# Mutations in an antibody Fv against a nematode DUF38 protein

The starting design was an antibody Fv modelled against a DUF38 domain-containing protein from Caenorhabditis nigoni. All structures and outcomes below are a model's predictions, plausible but not measured.

Target: MDSRKLEELDFHGLQKVLDFSEISKMDQWKSAKTLQISNFVKNVPVESLIHFNLIKMELFEVSLEMILSLKEAFLRSPHMMNYEINYRKSDAEEHLVELFGEDFELESLWYFGIPGNLENVILFGFFSNFIVFERISRNMVPIGARIL

Starting design: VH: QVQLPESGPRLVKPSETLSLTCSVSGESITKTGYTWTWIRQHPGKGLEWIGNIVVNRPTLYSPSLKTRLTISIDTSKNQFYLRLNSATAADTAVYYCARLPAFTTESGKEISGMDVWGQGTTVTVSS VL: DIVMTQSPLSLPVTPGEPASISCRSSQSVINGRGKNVLDWYLQKPGQSPQLLIYLASNRASGVPDRFSGSGSGTYFTLKISRVEAEDVGVYYCMQNKLGSITFGQGTKVEIK

Modelled complex:
């Protein structure tokens, strides 16, 4: 069996909102490595997402609590490579400097060290309509950036 | 002297891919503290941001174009690129590339704004 | 996205007189450091845009001191103290809070 046919989930269509409870039961969801959803998804617990290597999806809201949960998951789970999550609203913007300290070059970018890992860091970006978490090589961190 | 000439086909047929190149001369495209930007201007209209790219950081796309848009960078050629799939007449515009400094220089000086612009290249999407 | 609205859209001027252009944003353009991420550009006829003012009030290199910017939060003003013939063109405000850039519609300044 070609496992690459089972590694990517890609949802496109005329439906504007997908019911998480139905799609999360699929065998393809549980075994996939890549998720791409162009529809809004409701009621998504972070724990149902952390088996994916790559995510590109849309949520109505990205809370500060979700951001913190994703950060901790990226620190624990070396297979999590790149999560890009679009959002319409977030309660996080005004709290991020307080929690994470000064962002790199005032561009809403932070670099997190991974305990015991000399090769990689976690990049976090908070933008006006999406967030990103990415595992990057430590040599890709710009000169002058703090690794937290 | 930094210069940002744009190049690519001036005529694109509907449904085809609009592809442009920005060649950076006078400095390295990897120079710390700069982001590379695409902007367009429709006939008789104002400026519209398309997207930003810099090595090793997330690429930013205008929400209105994101589903059709790819911006990429080739550091060995000192170039960055715009690809816009499924072109329509609404994509007819003058396309500019520009250099955008980070908000804080290495010395801590606060700056902003696109400080270097290309000359612009007109792309017409027509049968 | 943050919507930028300029006023007026057309501004006929007499050389030697002052001119003023406003820019209003639908949301504050103040970043997490208290800076107004609001820039002004001039596009002269047949030319690419050029930066005039950055971070609301700072003149870019080479910009004459007759240009000044002011404002905070959601309302900004570009002033030309004494308009010269070379100041004709279209003026744009731009915001870059959180990476999603938007421009105002432009204000066309021309000699009466």
């Amino acid at each position: 069996m070609d496992s690459r046919k089972l590694e990517e989930l890609d949802f496109h269509g005329l439906q504007k909102v997908l019911d998480f409870s139905e799609i999360s039961k699929m065998d393809q969801w549980k075994s996939a490595k890549t998720l791409q959803i162009s529809n809004f998804v409701k009621n998504v617990p972070v724990e149902s997402l952390i088996h994916f290597n790559l995510i590109k999806m849309e949520l109505f809201e990205v809370s500060l609590e979700m951001i913190l949960s994703l950060k901790e998951a990226f620190l624990r789970s070396p297979h999590m490579m790149n999560y890009e999550i679009n959002y319409r609203k977030s309660d996080a913007e005004e709290h991020l400097v307080e929690l994470f300290g000064e962002d790199f070059e005032l561009e809403s970018l932070w670099y997190f060290g991974i305990p015991g890992n000399l090769e990689n860091v976690i990049l976090f970006g908070f933008f006006s309509n999406f967030i990103v978490f990415e595992r990057i090589s430590r040599n890709m961190v710009p000169i002058g950036a703090r690794i937290l | 002297q930094v210069q940002l000439p744009e190049s690519g086909p001036r005529l694109v047929k509907p449904s085809e891919t609009l592809s442009l190149t920005c060649s950076v001369s006078g400095e390295s495209i990897t120079k710390t503290g700069y982001t590379w930007t695409w902007i367009r201007q429709h006939p008789g209209k104002g400026l519209e941001w398309i997207g930003n790219i810099v090595v090793n950081r997330p690429t930013l796309y205008s929400p209105s174009l994101k589903t059709r848009l790819t911006i990429s960078i080739d550091t060995s050629k000192n170039q960055f690129y715009l690809r816009l799939n499924s072109a329509t007449a609404a994509d007819t515009a003058v396309y500019y590339c520009a250099r955008l400094p980070a908000f804080t220089t290495e010395s801590g000086k606060e700056i902003s704004g696109m400080d270097v612009w290309g000359q612009g290249t007109t792309v017409t999407v027509s049968s | 996205d943050i919507v930028m609205t300029q006023s007026p859209l057309s501004l006929p001027v007499t050389p030697g007189e002052p001119a003023s252009i406003s820019c209003r944003s639908s949301q504050s353009v103040i970043n997490g450091r208290g800076k107004n991420v609001l820039d002004w550009y001039l596009q002269k006829p047949g030319q690419s845009p050029q930066l005039l003012i950055y971070l609301a009030s700072n003149r870019a290199s080479g910009v004459p001191d007759r240009f000044s910017g002011s404002g905070s939060g959601t309302y900004f003003t570009l002033k030309i103290s004494r308009v010269e013939a070379e100041d004709v063109g279209v003026y744009y405000c731009m915001q870059n809070k959180l990476g999603s850039i938007t421009f105002g519609q432009g204000t066309k300044v021309e000699i009466k």

Numbering is sequential along each chain. Binder residues are marked heavy or light, and all others belong to the target.

The Fv sat across a hydrophobic patch and an acidic loop. On the patch, heavy P58 packed against L123, F127 and V132, heavy L60 against F127 and F130, and light L98 against F126 and F127. Heavy N56 touched M140 nearby. Along the loop, heavy residues 102 to 104 covered E105, L106 and E107. Salt bridges joined heavy R57 to E105, heavy K66 to E84, light R33 to D103 and light K97 to E93.

## 1. Heavy 56 and light 98

The mutant combined heavy N to D at position 56 with light L to Y at position 98, for a large predicted loss. Light L98 had packed against E93, F126, F127 and S128 and formed a backbone hydrogen bond with S128. The mutant could not be placed reliably. Tyrosine may have been too bulky, or a charge beside M140 unwelcome, but the two effects were not separated.

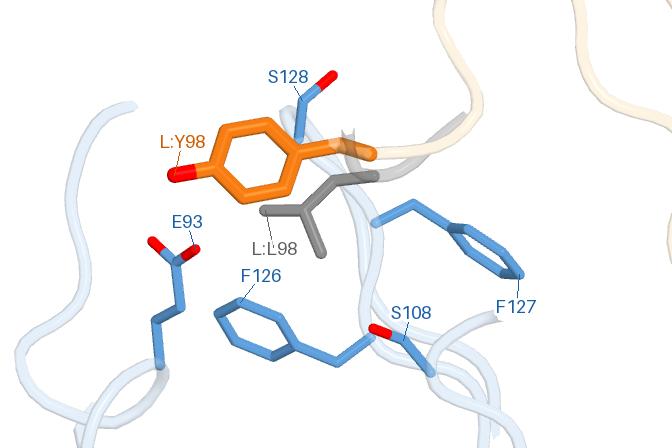
Light L98Y near target E93, F126, F127 and S128, with the mutant laid onto the earlier pose (old side chain gray, new orange, target residues blue). Throughout, dashed lines are the polar contacts of just the one model drawn; the text counts only contacts that most of the models share.

## 2. Light 98

Light L to I at position 98 was inferior to the starting design by the score, and its pose was uncertain. Isoleucine is as hydrophobic as leucine but branches closer to the backbone. This suggested that the site beside F126 and F127 was sensitive to shape.

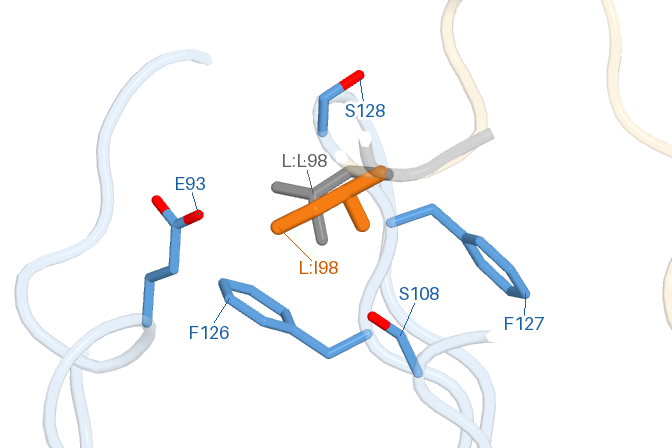
Light L98I with target E93, S108, F126, F127 and S128.

## 3. Heavy 56, 58, 103 and 104

Four heavy mutations, N to F at position 56, P to Y at 58, F to W at 103 and T to I at 104, were predicted to weaken binding greatly. All enlarged side chains that already touched the target, on the hydrophobic patch or the acidic loop. Crowding was plausible, but no dependable pose emerged and no single mutation could be blamed.

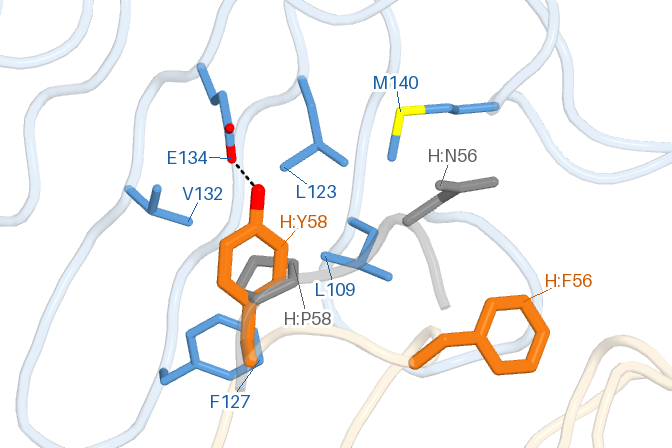
Heavy P58Y and N56F with target L109, L123, F127, V132, E134 and M140.

## 4. Heavy 60 and light 97

With heavy L to I at position 60 and light K to N at position 97, the Fv was predicted to bind more weakly. The first reshaped the side chain lying on F127 and F130, and the second removed the charge that paired with E93. Either could have mattered, and the new contacts were unresolved.

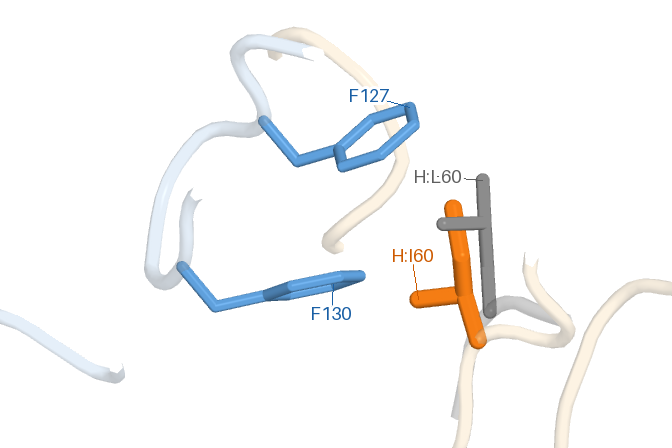
Heavy L60I with target F127 and F130.

## 5. Heavy 103 and light 97

Heavy F to Y at position 103 and light K to R at position 97 left the score essentially unchanged. Arginine preserved the salt bridge with E93, while tyrosine still packed on L106 but no longer on E107. These conservative mutations appeared tolerated together, and the starting design remained the running best.

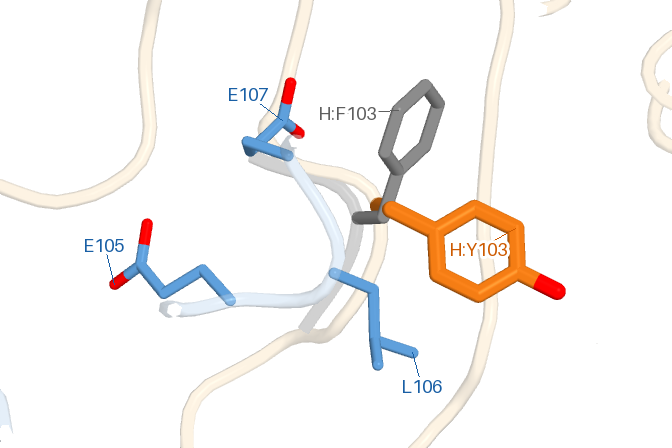
Heavy F103Y with target E105, L106 and E107.

## 6. Light 32

Light G to H at position 32 produced a predicted gain and became the running best. Glycine had made no steady contact, whereas histidine hydrogen-bonded to D103 and packed against S108. Supplying a polar partner for the acidic loop apparently outweighed the loss of packing between light R33 and E102.

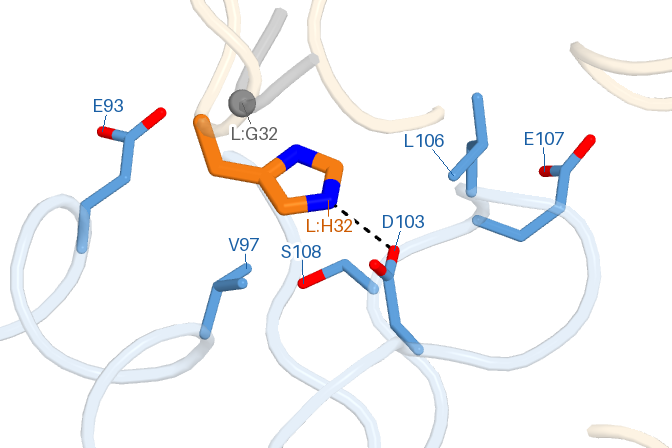
Light G32H with target E93, V97, D103, L106, E107 and S108.

## 7. Heavy 33, 57, 103 and 104

A mutant with heavy G to Y at position 33, R to Y at 57, F to K at 103 and T to N at 104 was far inferior by the score. In the running best, all four residues engaged E105: heavy R57 by a salt bridge, heavy G33 and F103 by backbone hydrogen bonds, and heavy T104 by packing. Disturbing them together may have released the loop, although the mutant's pose was too uncertain to show it.

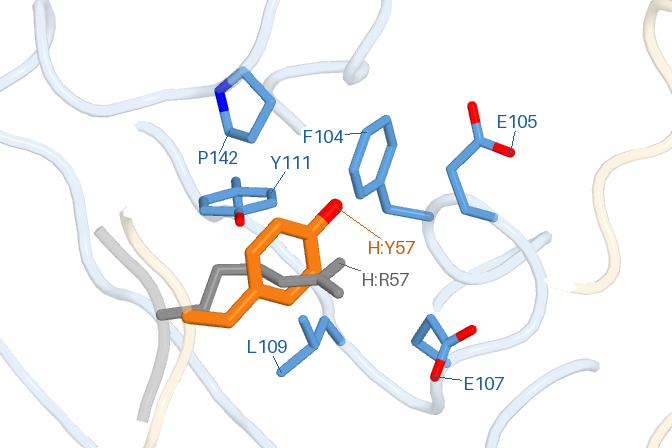
Heavy R57Y with target F104, E105, E107, L109, Y111 and P142.

## 8. Heavy 33, 102 and 110, and light 32

Heavy G to N at position 33, A to S at 102 and E to D at 110, together with light H to Y at 32, gave a large predicted loss. The original residues had contacted E105, L106, E107, D103 and S108. The replacements could have upset the fit along this loop or the hydrogen bond to D103, but without a reliable pose the cause stayed open.

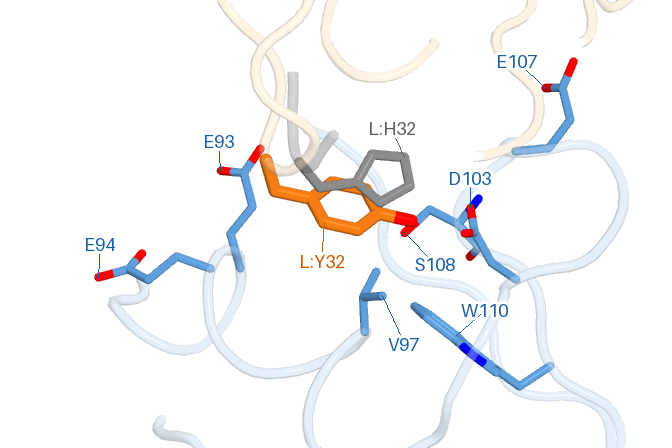
Light H32Y, with the mutant laid onto the earlier pose, near target E93, V97, D103 and S108.

## 9. Light 98

Light L to Q at position 98 was predicted to bind much more weakly. Glutamine kept the backbone hydrogen bond with S128 and added another, and light H32 gained one to S108. However, packing against E93, F126 and S128 disappeared, leaving only F127. Extra hydrogen bonds evidently did not replace leucine's nonpolar fit.

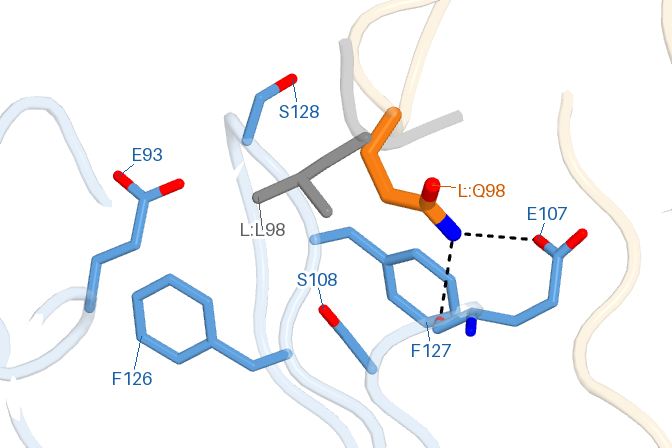
Light L98Q with target E93, F126, F127 and S128.

## 10. Heavy 55 and light 100

Heavy V to E at position 55 and light S to Q at position 100 were together superior by the score, and both were carried forward. Heavy 55 had no steady target contact before or after. Serine had grazed S128, and the longer glutamine also brushed N129, while light L98 gained a further backbone hydrogen bond to S128. These small changes did not clearly explain the result.

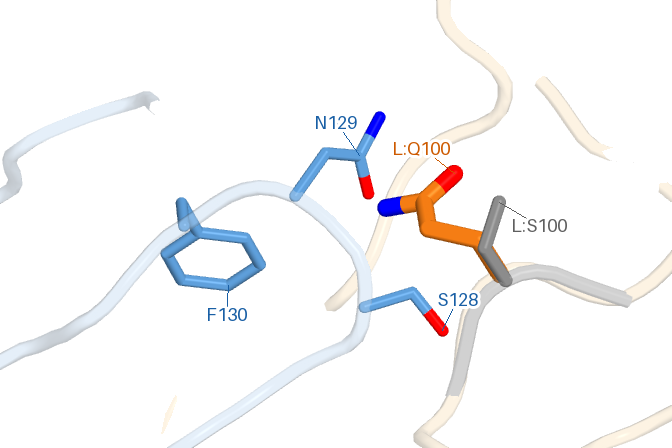
Light S100Q with target S128, N129 and F130.

## 11. Heavy 54, 102 and 112, and light 33

The mutant carrying heavy V to I at position 54, A to K at 102 and S to K at 112, plus light R to K at 33, was predicted to bind more tightly. It became the running best.

Heavy I54 reached E107, which valine had not, and heavy K102 formed a salt bridge with E107 where alanine had only packed. Light K33 paired with E102 instead of D103, keeping contact with L106 but not V97. Heavy K112 made no steady contact. Elsewhere, heavy R57 gained a salt bridge with E107 and packing on P142, and heavy P58 reached L109, while heavy F103 lost its backbone hydrogen bonds to the loop and its packing on L106. Added positive charge probably suited this acidic surface, although no mutation was tested alone.

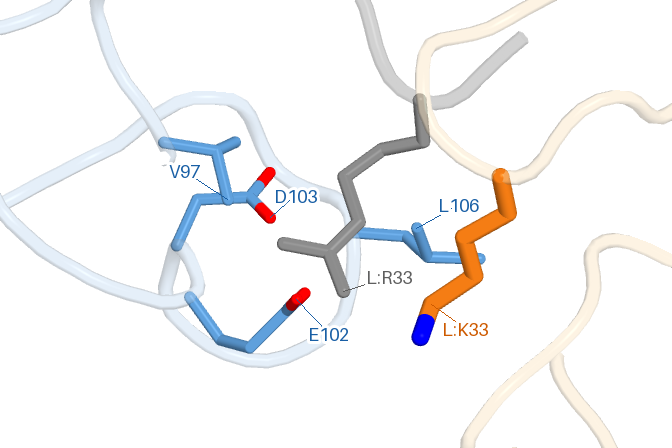
Light R33K with target V97, E102, D103 and L106.

## 12. Heavy 60

A large predicted loss followed heavy L to Y at position 60. Leucine had packed against both F127 and F130, whereas tyrosine retained only F127, and light Q100 lost the hydrogen bond it now made to N129. New contacts from heavy K66 to N86 and light L98 to E93 and S128 did not compensate. The larger ring probably fitted poorly against the two phenylalanines.

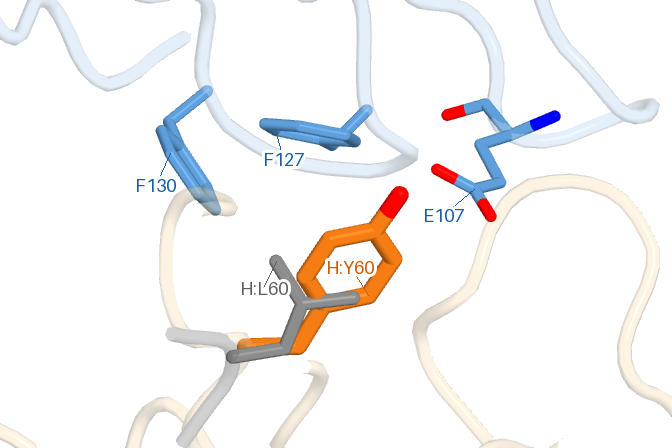
Heavy L60Y with target E107, F127 and F130.

## 13. Heavy 111

Heavy I to D at position 111 was inferior by the score. Isoleucine had packed on L106, which aspartate scarcely reached. Heavy K109 also lost L106, and heavy I54 and K102 lost their packing and salt bridge with E107, though light L98 regained E93. A short, negative side chain was likely a poor match for a leucine flanked by glutamates.

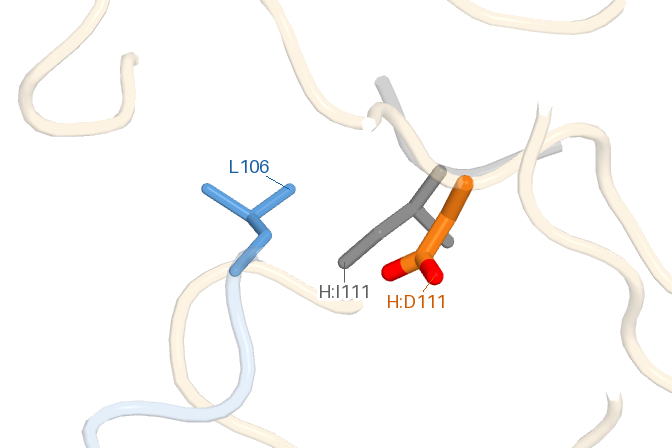
Heavy I111D with target L106.

## 14. Heavy 57 and light 98

Heavy R to Y at position 57 with light L to S at position 98 was predicted to bind far more weakly. The pair removed the charge that bridged to E107 and most of the side chain covering F126 and F127. No trustworthy pose was obtained. Each position had changed in earlier unfavorable mutants, but their shares here were unknown.

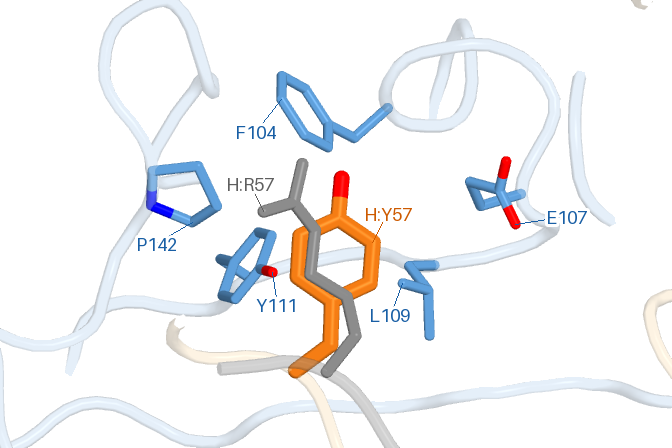
Heavy R57Y with target F104, E107, L109, Y111 and P142.

## 15. Heavy 54

Heavy I to L at position 54 brought no appreciable predicted gain or loss and was not retained. Leucine touched E107 more lightly than isoleucine, while heavy K102 gained a salt bridge and a hydrogen bond with E105, and heavy K66 a hydrogen bond to N86. This position seemed to accept either isomer.

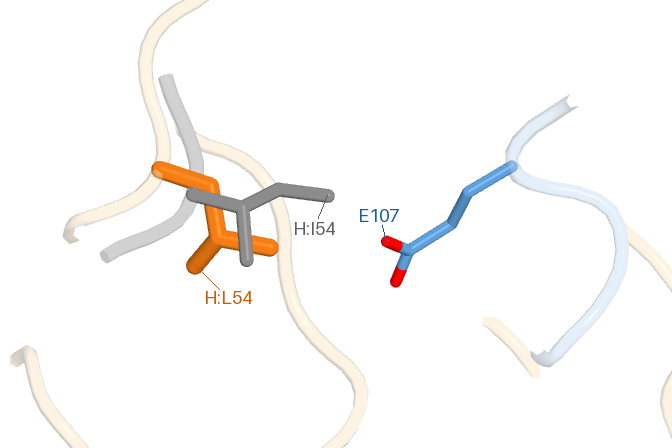
Heavy I54L with target E107.

## The final design and the target's preferences

Mutant 11 was the overall best, far superior to the start by the score and with a confidently modelled interface. It carried I54, E55, K102 and K112 in the heavy chain and H32, K33 and Q100 in the light chain.

Final design: VH: QVQLPESGPRLVKPSETLSLTCSVSGESITKTGYTWTWIRQHPGKGLEWIGNIIENRPTLYSPSLKTRLTISIDTSKNQFYLRLNSATAADTAVYYCARLPKFTTESGKEIKGMDVWGQGTTVTVSS VL: DIVMTQSPLSLPVTPGEPASISCRSSQSVINHKGKNVLDWYLQKPGQSPQLLIYLASNRASGVPDRFSGSGSGTYFTLKISRVEAEDVGVYYCMQNKLGQITFGQGTKVEIK

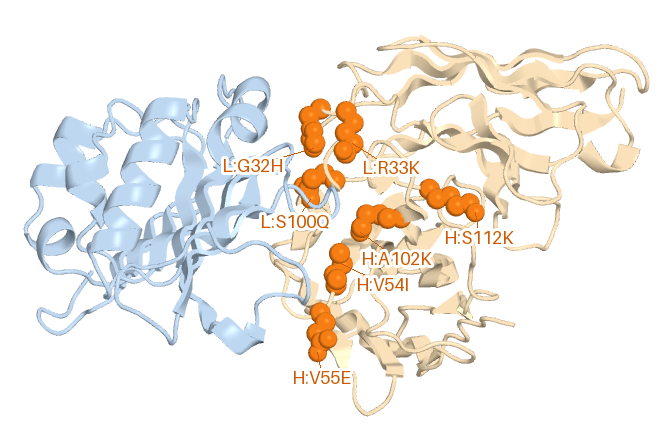
The final complex, with the target pale blue, the binder pale orange and side chains that differ from the start as orange spheres.

On the hydrophobic patch, the predictions favored leucine at light 98 against F126 and F127, and at heavy 60 against F127 and F130. Heavy P58 packed alongside them, though it was never varied alone, and light Q100 hydrogen-bonded to N129 at the edge.

Around the acidic residues, the favored design placed positive side chains: heavy R57 and K102 at E107, heavy K109 at E105, heavy K66 at E84, light K33 at E102 and light K97 at E93, where arginine also appeared acceptable. The predictions further favored histidine at light 32 as a partner for D103, and nonpolar cover for L106 from heavy I111.

They argued against replacing the leucines at light 98 and heavy 60, even with isoleucine at light 98, and against an acidic residue at heavy 111. Less certainly, they disfavored removing salt-bridging charges or enlarging several contact residues at once.